# Editing an antibody interface against UPF0102 protein D6731_10985

The target is the bacterial UPF0102 protein D6731_10985.

Target sequence (its residues carry no prefix): MDLGRYGEDAALAAARARGARLLARNWRTRRGELDLVLDEGGVVVFVEVKARRGRSHGTGLQAVTPKKQRRLLRAAHAFLSATARCPDATPCRFDVAEVDGDGAVRWVEGAFTG

Starting antibody Fv (heavy chain H:, light chain L:, each numbered sequentially): VH: EVQLLESGGGLVQPGGSLRLSCAASGFTVRESFISWVRQAPGKGLEWVSTISLGDGHIYDAESVKGRFTISRDNSKNTLYLQMNSLRAEDTAVYYCAKGTYILSGGLYVVVLDPWGQGTLVTVSS VL: QSALTQPRSVSGSPGQSVTISCTGTRSDVGDLNYVSWYQQHPGKAPKVIIYDVSKRFSGVPDRFSGSKSGNTASLTISGLQAEDEADYYCSANVDTLGLFGGGTKVTVL

A model of the two together, with the target as the first chain:
Amino acid sequence: MDLGRYGEDAALAAARARGARLLARNWRTRRGELDLVLDEGGVVVFVEVKARRGRSHGTGLQAVTPKKQRRLLRAAHAFLSATARCPDATPCRFDVAEVDGDGAVRWVEGAFTG
Amino acid sequence: EVQLLESGGGLVQPGGSLRLSCAASGFTVRESFISWVRQAPGKGLEWVSTISLGDGHIYDAESVKGRFTISRDNSKNTLYLQMNSLRAEDTAVYYCAKGTYILSGGLYVVVLDPWGQGTLVTVSS
Amino acid sequence: QSALTQPRSVSGSPGQSVTISCTGTRSDVGDLNYVSWYQQHPGKAPKVIIYDVSKRFSGVPDRFSGSKSGNTASLTISGLQAEDEADYYCSANVDTLGLFGGGTKVTVL
Repeated sequence: MDLGRYGEDAALAAARARGARLLARNWRTRRGELDLVLDEGGVVVFVEVKARRGRSHGTGLQAVTPKKQRRLLRAAHAFLSATARCPDATPCRFDVAEVDGDGAVRWVEGAFTG
Repeated sequence: EVQLLESGGGLVQPGGSLRLSCAASGFTVRESFISWVRQAPGKGLEWVSTISLGDGHIYDAESVKGRFTISRDNSKNTLYLQMNSLRAEDTAVYYCAKGTYILSGGLYVVVLDPWGQGTLVTVSS
Repeated sequence: QSALTQPRSVSGSPGQSVTISCTGTRSDVGDLNYVSWYQQHPGKAPKVIIYDVSKRFSGVPDRFSGSKSGNTASLTISGLQAEDEADYYCSANVDTLGLFGGGTKVTVL
């Protein structure tokens, strides 16, 4: 089974249950990749999808490292520019969706800030 | 109202082929996980195949891999199950069912709801 | 053999309680973190009645309850009524949508 693909699909299905609309998926640039980009009530939400290994019993939301955060911020800025959005005027948020092996999704709003 | 309606079941000889349809209304098939689940007469429920949302990644049970192909036609909001090389043990009522995510205590969990009414496939000489 | 084991049948008189067990036999289903339960009357499609171990699906009477201890989930029907006579399936969503137990026939005496 492709846990990475399944995890992204589960996260997207949960996003739709939250009322969000998909703007982009696996959006790539030289500066980095965005797993999911959503429109949630007029806010552009950049979601990092993290898979939990199937047999782990720990429930730690692993922090996005500072290096990864910088890459995500640069990629997000590129996305906003590429879609004719002003980075300074567009409401944005960075979320984490943690997916376990049985498809359940834990959603963390505002997991880090720029 | 979200509904699913299966059709295409019937009597077929061993080695034959049959295509089942699952017409959806009240939701867009491209935006949901949708599964085929079968039930042999007098037996329990057995998962067969699932198509994912978006680009339609497919997951198959080992018992049907290589013989059954799930697909969808987004313009008709309909899924199909193409069944080839049918065997007697494929005799069952075939249901389609939608994967629905529900918020529960800080988690989104998935259930199969709704189900269609089922369509009977009989593989016999 | 099924990775989720249920008894073949249980029975009770009207007004009594019955409990159906569902035990995971593999490590990836042994925790039963998000087990759901489906009810199926003869000739009808299954319908979900319990999700996330213990939550009742919309429209399900509160005489249906779910619980879990270790690798065993339980569905309890209290105040048993004739219309509760049906087959009941536990399900775990391991890797895909739909790993089912073998099913339990509930008979109302």

Every structure and binding effect here is a model prediction, with no experiment behind it.

## CDR-H2 and the surrounding loops

Problem: Does H:L53Q + L:D95Q help or hurt?

Solution: It is predicted to hurt badly. H:Leu53 lies against Asp9, Leu12 and Ala13 on the target helix. Glutamine keeps the latter two contacts and hydrogen-bonds to the Asp9 backbone. In CDR-L3, L:Gln95 keeps Met1 and adds Tyr6, but drops the aspartate's backbone bond with Gly101. H:Tyr101 also loses its bond to Gly103, so a loosened grip on that turn may contribute. The starting design stays.

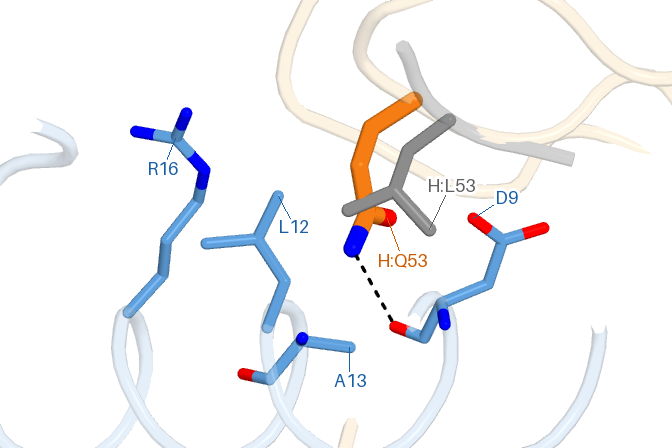
H:L53Q beside target Asp9, Leu12, Ala13 and Arg16, with the old side chain gray, the new one orange and target residues blue. Here and below, any dashes link polar atoms that lie close in one sampled model; the text counts only contacts that most of the models share.

Problem: True or false: H:F33L + H:L53Q + L:D95Q would outperform the starting design.

Solution: False, it is predicted to bind far worse. This mutant adds a smaller side chain in CDR-H1, where the H:Phe33 ring covers Asp9, Ala10 and Ala13. No reliable pose emerges, so the new contacts are unknown.

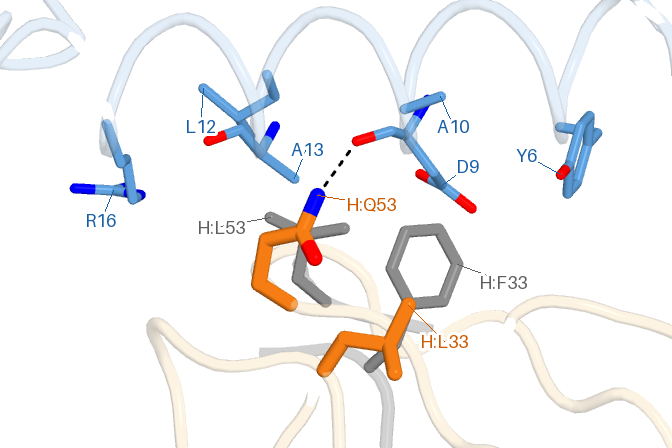
H:L53Q and H:F33L near target Asp9, Ala10, Leu12 and Ala13.

Problem: Weaker or stronger: the binder with H:Y101I + L:N33K?

Solution: Weaker, in the model. H:Tyr101 in CDR-H3 covers Ala10, Ala13 and Ala14 and hydrogen-bonds to the Gly103 backbone. Isoleucine reaches only Ala13 and Ala17. Alanines leave a shallow surface that a broad ring probably fills better. L:Lys33, like the asparagine before it, only grazes the acidic patch around Asp102.

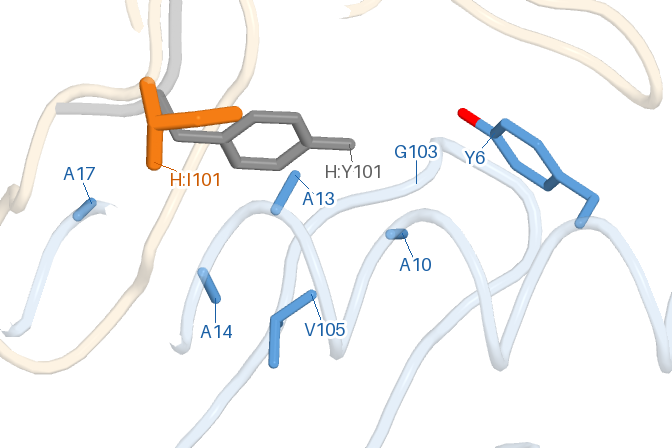
H:Y101I near target Ala10, Ala13, Ala14, Ala17 and Gly103.

Problem: Is H:L53F + H:D55Y + L:N93E enhancing, neutral or detrimental for affinity?

Solution: Strongly detrimental, by prediction, with no trustworthy pose. The edits put a bulkier residue against the helix, remove the H:Asp55 salt bridge to Arg5, and bring negative charge to L:Asn93, which skims Gly101, Asp102 and Gly103. Any of these could be costly.

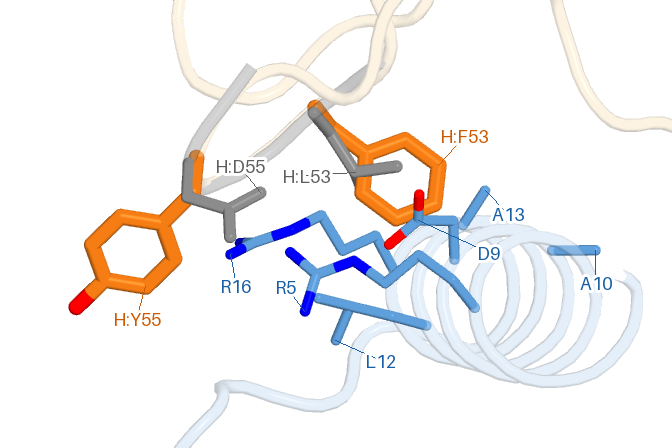
H:L53F and H:D55Y laid onto the earlier pose, near target Arg5, Asp9, Leu12 and Ala13.

Problem: Gain, loss or no change from H:F33K + H:L53I + L:N93G?

Solution: A large predicted loss, and the model cannot place the binder with confidence. Lysine might pair with Asp9, but it replaces a ring that also covers two alanines, a poor home for a charge. Branching at H:53 and extra flexibility at L:93 arrive with it, so the cause stays open.

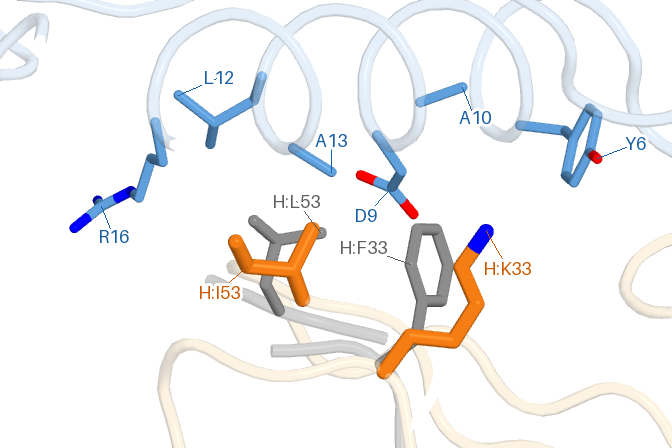
H:L53I and H:F33K near target Asp9, Ala10, Leu12 and Ala13.

Problem: H:S52D + H:H57N + L:N93D: good idea or bad idea for binding?

Solution: Bad idea; predicted binding drops sharply and the pose is uncertain. H:Ser52 hydrogen-bonds to Asp9, while H:His57 only brushes Arg5 and Asp9. In the original arrangement, the two new aspartates would sit near Asp9 and Asp102, making charge repulsion a plausible explanation.

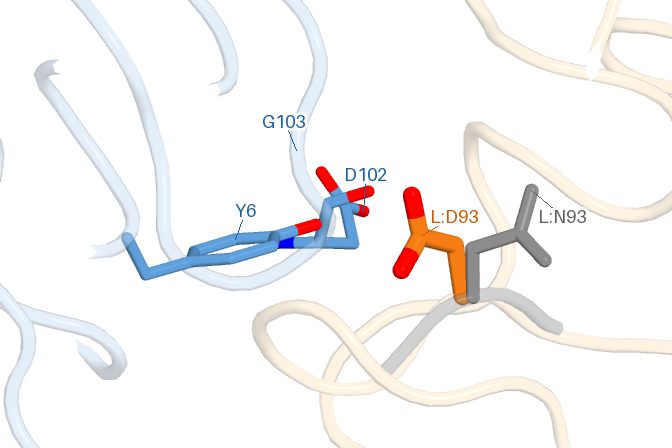
L:N93D laid onto the earlier pose, near target Tyr6, Asp102 and Gly103.

Problem: Does H:D55L + H:Y59L + L:S27L help or hurt?

Solution: It hurts considerably in the prediction, leaving no dependable pose. Leucine cannot reproduce the H:Asp55 salt bridge to Arg5, and offers less flat surface than H:Tyr59, which rests on Met1 and Tyr6. L:Ser27 has only a glancing contact with Arg55. The starting design remains the best design so far.

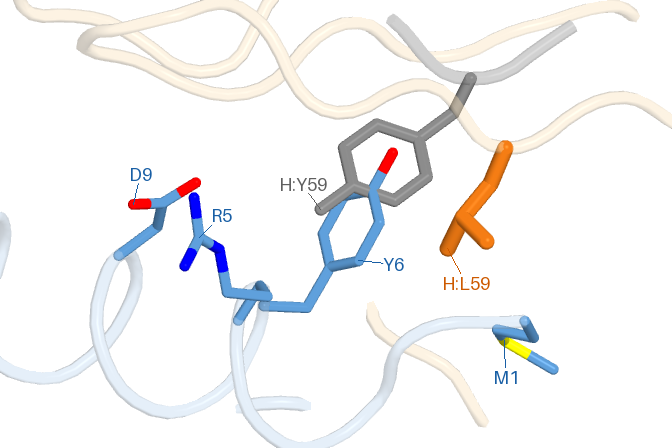
H:Y59L near target Met1, Arg5, Tyr6 and Asp9.

## Where CDR-L3 and the heavy chain meet the helix

Problem: True or false: H:G54E + L:T96F would outperform the best design so far.

Solution: True, it is predicted to bind better. Neither original residue holds a steady contact. H:Glu54 now rests on Leu12 and forms a salt bridge with Arg16. L:Phe96 nestles against Tyr6, Asp102 and Gly103, and makes a backbone bond with Gly101. Opposite charges and a ring beside a ring both make chemical sense, though their contributions cannot be separated. Both edits are carried forward.

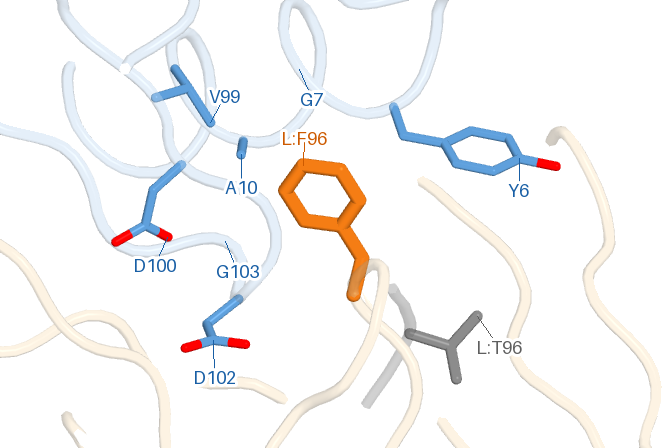
L:T96F near target Tyr6, Asp100, Asp102 and Gly103.

Problem: Weaker or stronger: the binder with H:D55E + H:Y101D?

Solution: Much weaker, the model says, with no convincing pose. Glutamate preserves the charge facing Arg5 but lengthens its reach. Aspartate at H:101 swaps the ring covering three alanines for a small charged group. That seems the harsher change, although this mutant does not isolate it.

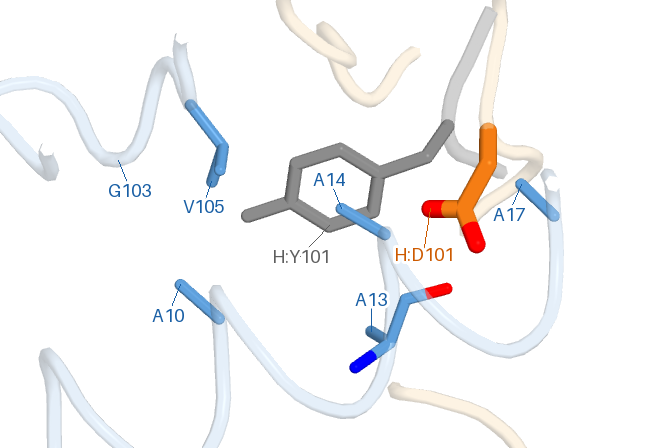
H:Y101D laid onto the earlier pose, near target Ala10, Ala13, Ala14 and Gly103.

Problem: How would you classify H:F33L + H:S52P: enhancing, neutral or detrimental?

Solution: Severely detrimental to predicted affinity. H:Leu33 holds none of the phenylalanine's helix contacts. H:Pro52 touches Asp9 but lacks serine's hydroxyl to bond with it. H:Tyr59 and L:Phe96 pick up contacts with Asp9, yet the H:Glu54 salt bridge to Arg16 disappears, as does L:Tyr34's packing on Asp100. Proline may be reshaping CDR-H2.

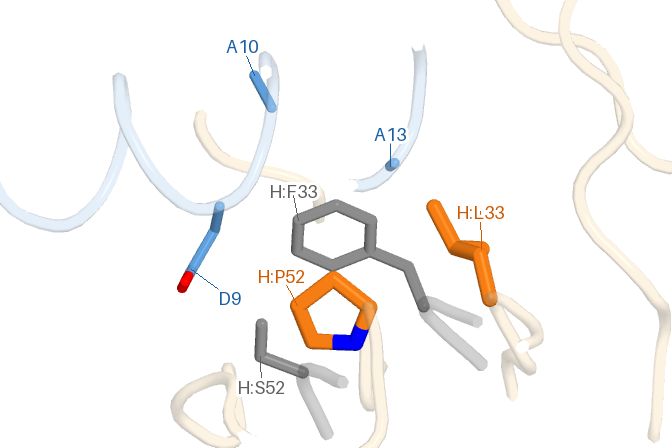
H:F33L and H:S52P beside target Asp9, Ala10 and Ala13.

Problem: Gain, loss or no change from H:L107S + L:F96Y?

Solution: Essentially no change in computed binding. Serine gives up most of H:Leu107's contact with Val105 and Arg106 on the target strand. L:Tyr96 stays on Tyr6, trades Asp102 and Gly103 for Leu3, Asp100 and Gly101, and hydrogen-bonds to the Arg52 backbone. Its backbone bond with Gly101 goes, as does H:Tyr101's bond to Gly103. Gains and losses may cancel, and neither edit is kept.

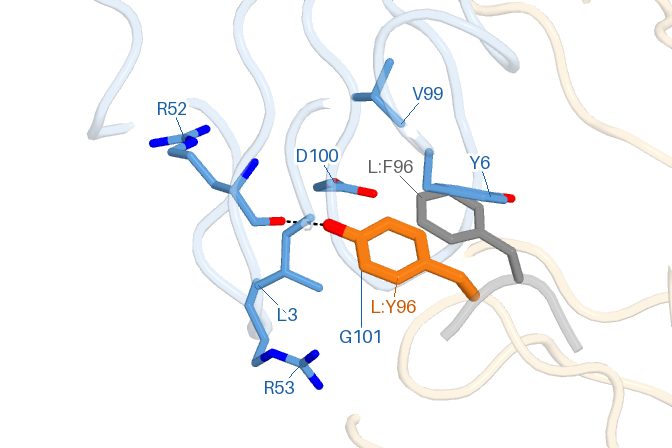
L:F96Y near target Leu3, Tyr6, Arg52, Asp100 and Gly101.

Problem: With H:Glu54 and L:Phe96 in place, is H:F33L + H:L53Q + L:D95Q a good idea or a bad one?

Solution: Good idea; predicted affinity rises. H:Leu33 touches only Ala13, but H:Gln53 keeps leucine's packing on Leu12 and Ala13 while hydrogen-bonding to Arg16 and the backbones of Asp9 and Ala13. L:Gln95 retains the Gly101 backbone bond, adds one to the Asp2 backbone and leans on Tyr6. Nearby, H:Tyr59 bonds to Asp9 and H:Glu54 shifts from Leu12 to Leu22.

These same edits fare far worse on the starting design. Perhaps H:Glu54 and L:Phe96 steady a pose in which the glutamines can find their partners. All three are carried forward.

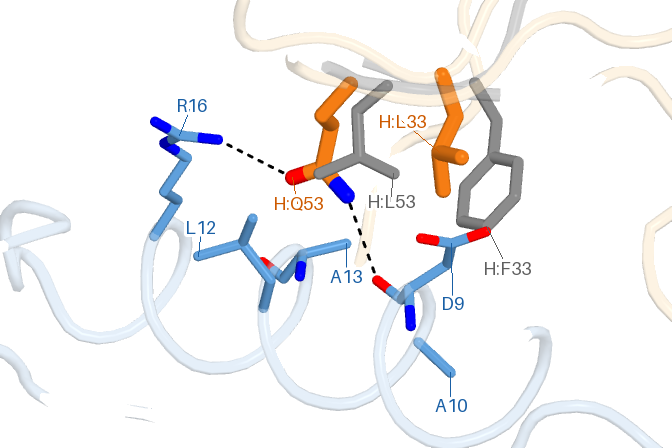
H:L53Q and H:F33L near target Asp9, Leu12, Ala13 and Arg16.

Problem: Does L:Q95M + L:F96E help or hurt?

Solution: The model says it hurts a great deal. Methionine stays on Tyr6 but loses the bonds to Asp2 and Gly101. L:Phe96, which by now lies on Tyr6, Asp9 and Ala10, becomes a glutamate touching only Met1. An acid probably suits that partly nonpolar, partly acidic patch poorly. H:Leu33 also slips off Ala13.

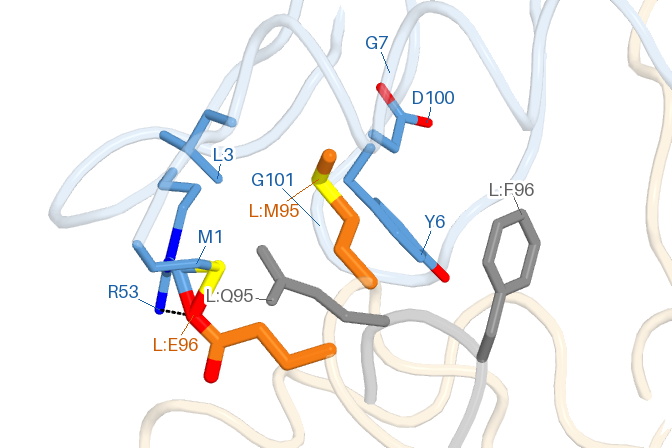
L:Q95M and L:F96E near target Met1, Tyr6 and Gly101.

## CDR-H3 and the light-chain loops

Problem: True or false: H:Y101W + H:G106E + L:Q95I would outperform the best design so far.

Solution: False, it is predicted to underperform. Tryptophan preserves the three alanine contacts and the Gly103 hydrogen bond, though not the packing on Gly103. H:Glu106 turns a faint contact into a salt bridge with Arg106. However, L:Ile95 loses all of glutamine's contacts, H:Leu33 leaves Ala13, and H:Gln53 loses its bond there. Those losses plausibly outweigh the new charge pair.

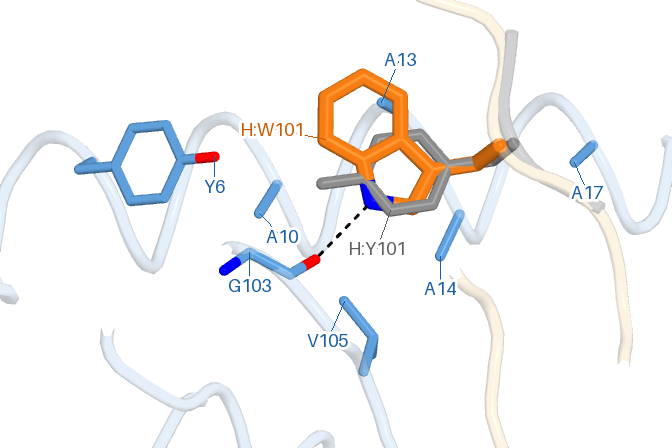
H:Y101W near target Ala10, Ala13, Ala14 and Gly103.

Problem: Weaker or stronger: the binder with H:Y108R + L:Y34A?

Solution: Far weaker by prediction, and the pose is unresolved. H:Tyr108 lies on Ala14, Ala17 and Arg18 and pairs its backbone with Val105, so arginine there risks repelling Arg18. L:Tyr34 hydrogen-bonds to Arg52 and Asp100 and covers Asp100, Asp102 and Ala104, a span alanine cannot match.

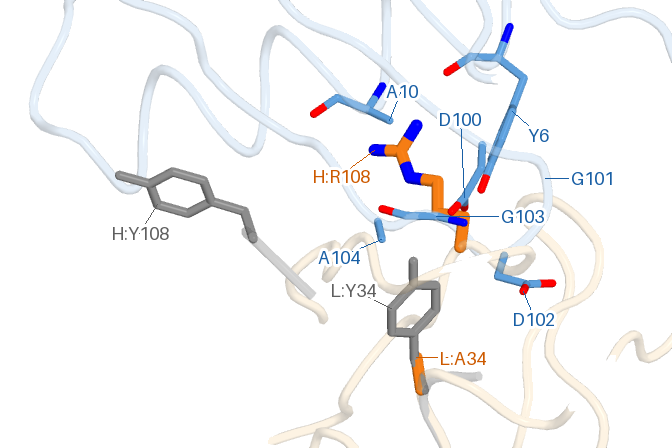
H:Y108R and L:Y34A laid onto the earlier pose, with target Asp100, Asp102 and Ala104.

Problem: Is H:S52K + H:Y101L + L:Q95K enhancing, neutral or detrimental?

Solution: Heavily detrimental in the model, with no credible pose. Lysine complements Asp9 in charge but may be too long for H:Ser52's close-fitting site. Leucine removes the ring over the alanines and the hydroxyl near Gly103, while L:Lys95 replaces the glutamine that bonds to Asp2. None of these edits is kept.

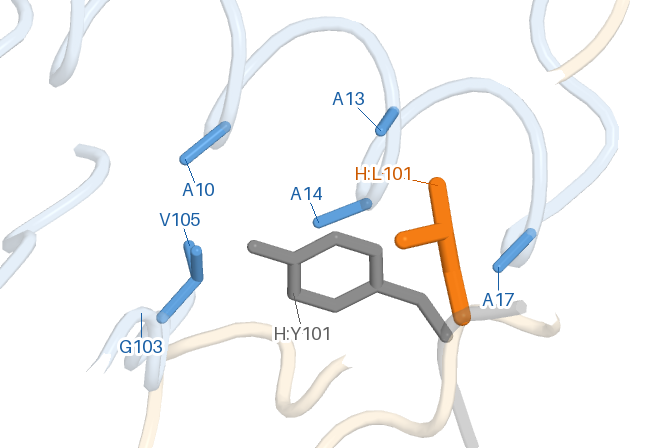
H:Y101L laid onto the earlier pose, near target Ala10, Ala13, Ala14 and Gly103.

## What this target wants

The best design overall carries H:F33L + H:L53Q + H:G54E + L:D95Q + L:T96F. It has a confidently modelled interface and is predicted to bind far better than the start.

Final sequence: VH: EVQLLESGGGLVQPGGSLRLSCAASGFTVRESLISWVRQAPGKGLEWVSTISQEDGHIYDAESVKGRFTISRDNSKNTLYLQMNSLRAEDTAVYYCAKGTYILSGGLYVVVLDPWGQGTLVTVSS VL: QSALTQPRSVSGSPGQSVTISCTGTRSDVGDLNYVSWYQQHPGKAPKVIIYDVSKRFSGVPDRFSGSKSGNTASLTISGLQAEDEADYYCSANVQFLGLFGGGTKVTVL

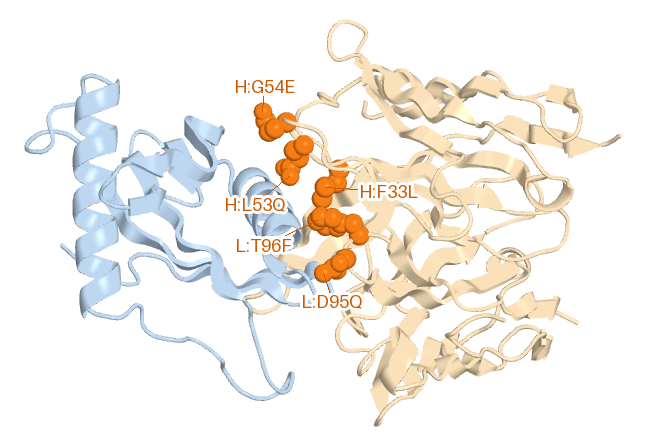
The whole final complex, with the target pale blue, the binder pale orange and the side chains that differ from the start as orange spheres.

The predictions favor aromatic cover for the target's helix: H:Tyr101 and H:Tyr108 over the alanines, with H:Tyr59 and a ring at L:96 against Tyr6. L:Tyr34 holds the turn around Asp100, while H:Tyr108 and L:Gln95 pair their backbones with Val105 and Gly101.

Around those rings, they favor well-placed polar groups: a small hydroxyl at H:52 for Asp9 and an acid at H:54 for Arg16. Glutamines at H:53 and L:95, together with H:Leu33, are favored only once H:Glu54 and L:Phe96 are present.

They disfavor replacing the tyrosines with aliphatic or charged residues, and placing acids beside Asp9 or Asp102. Every mutant changes several positions, so these preferences are inferences from combinations, and a set of edits that fares poorly on one design can be worth retesting on another.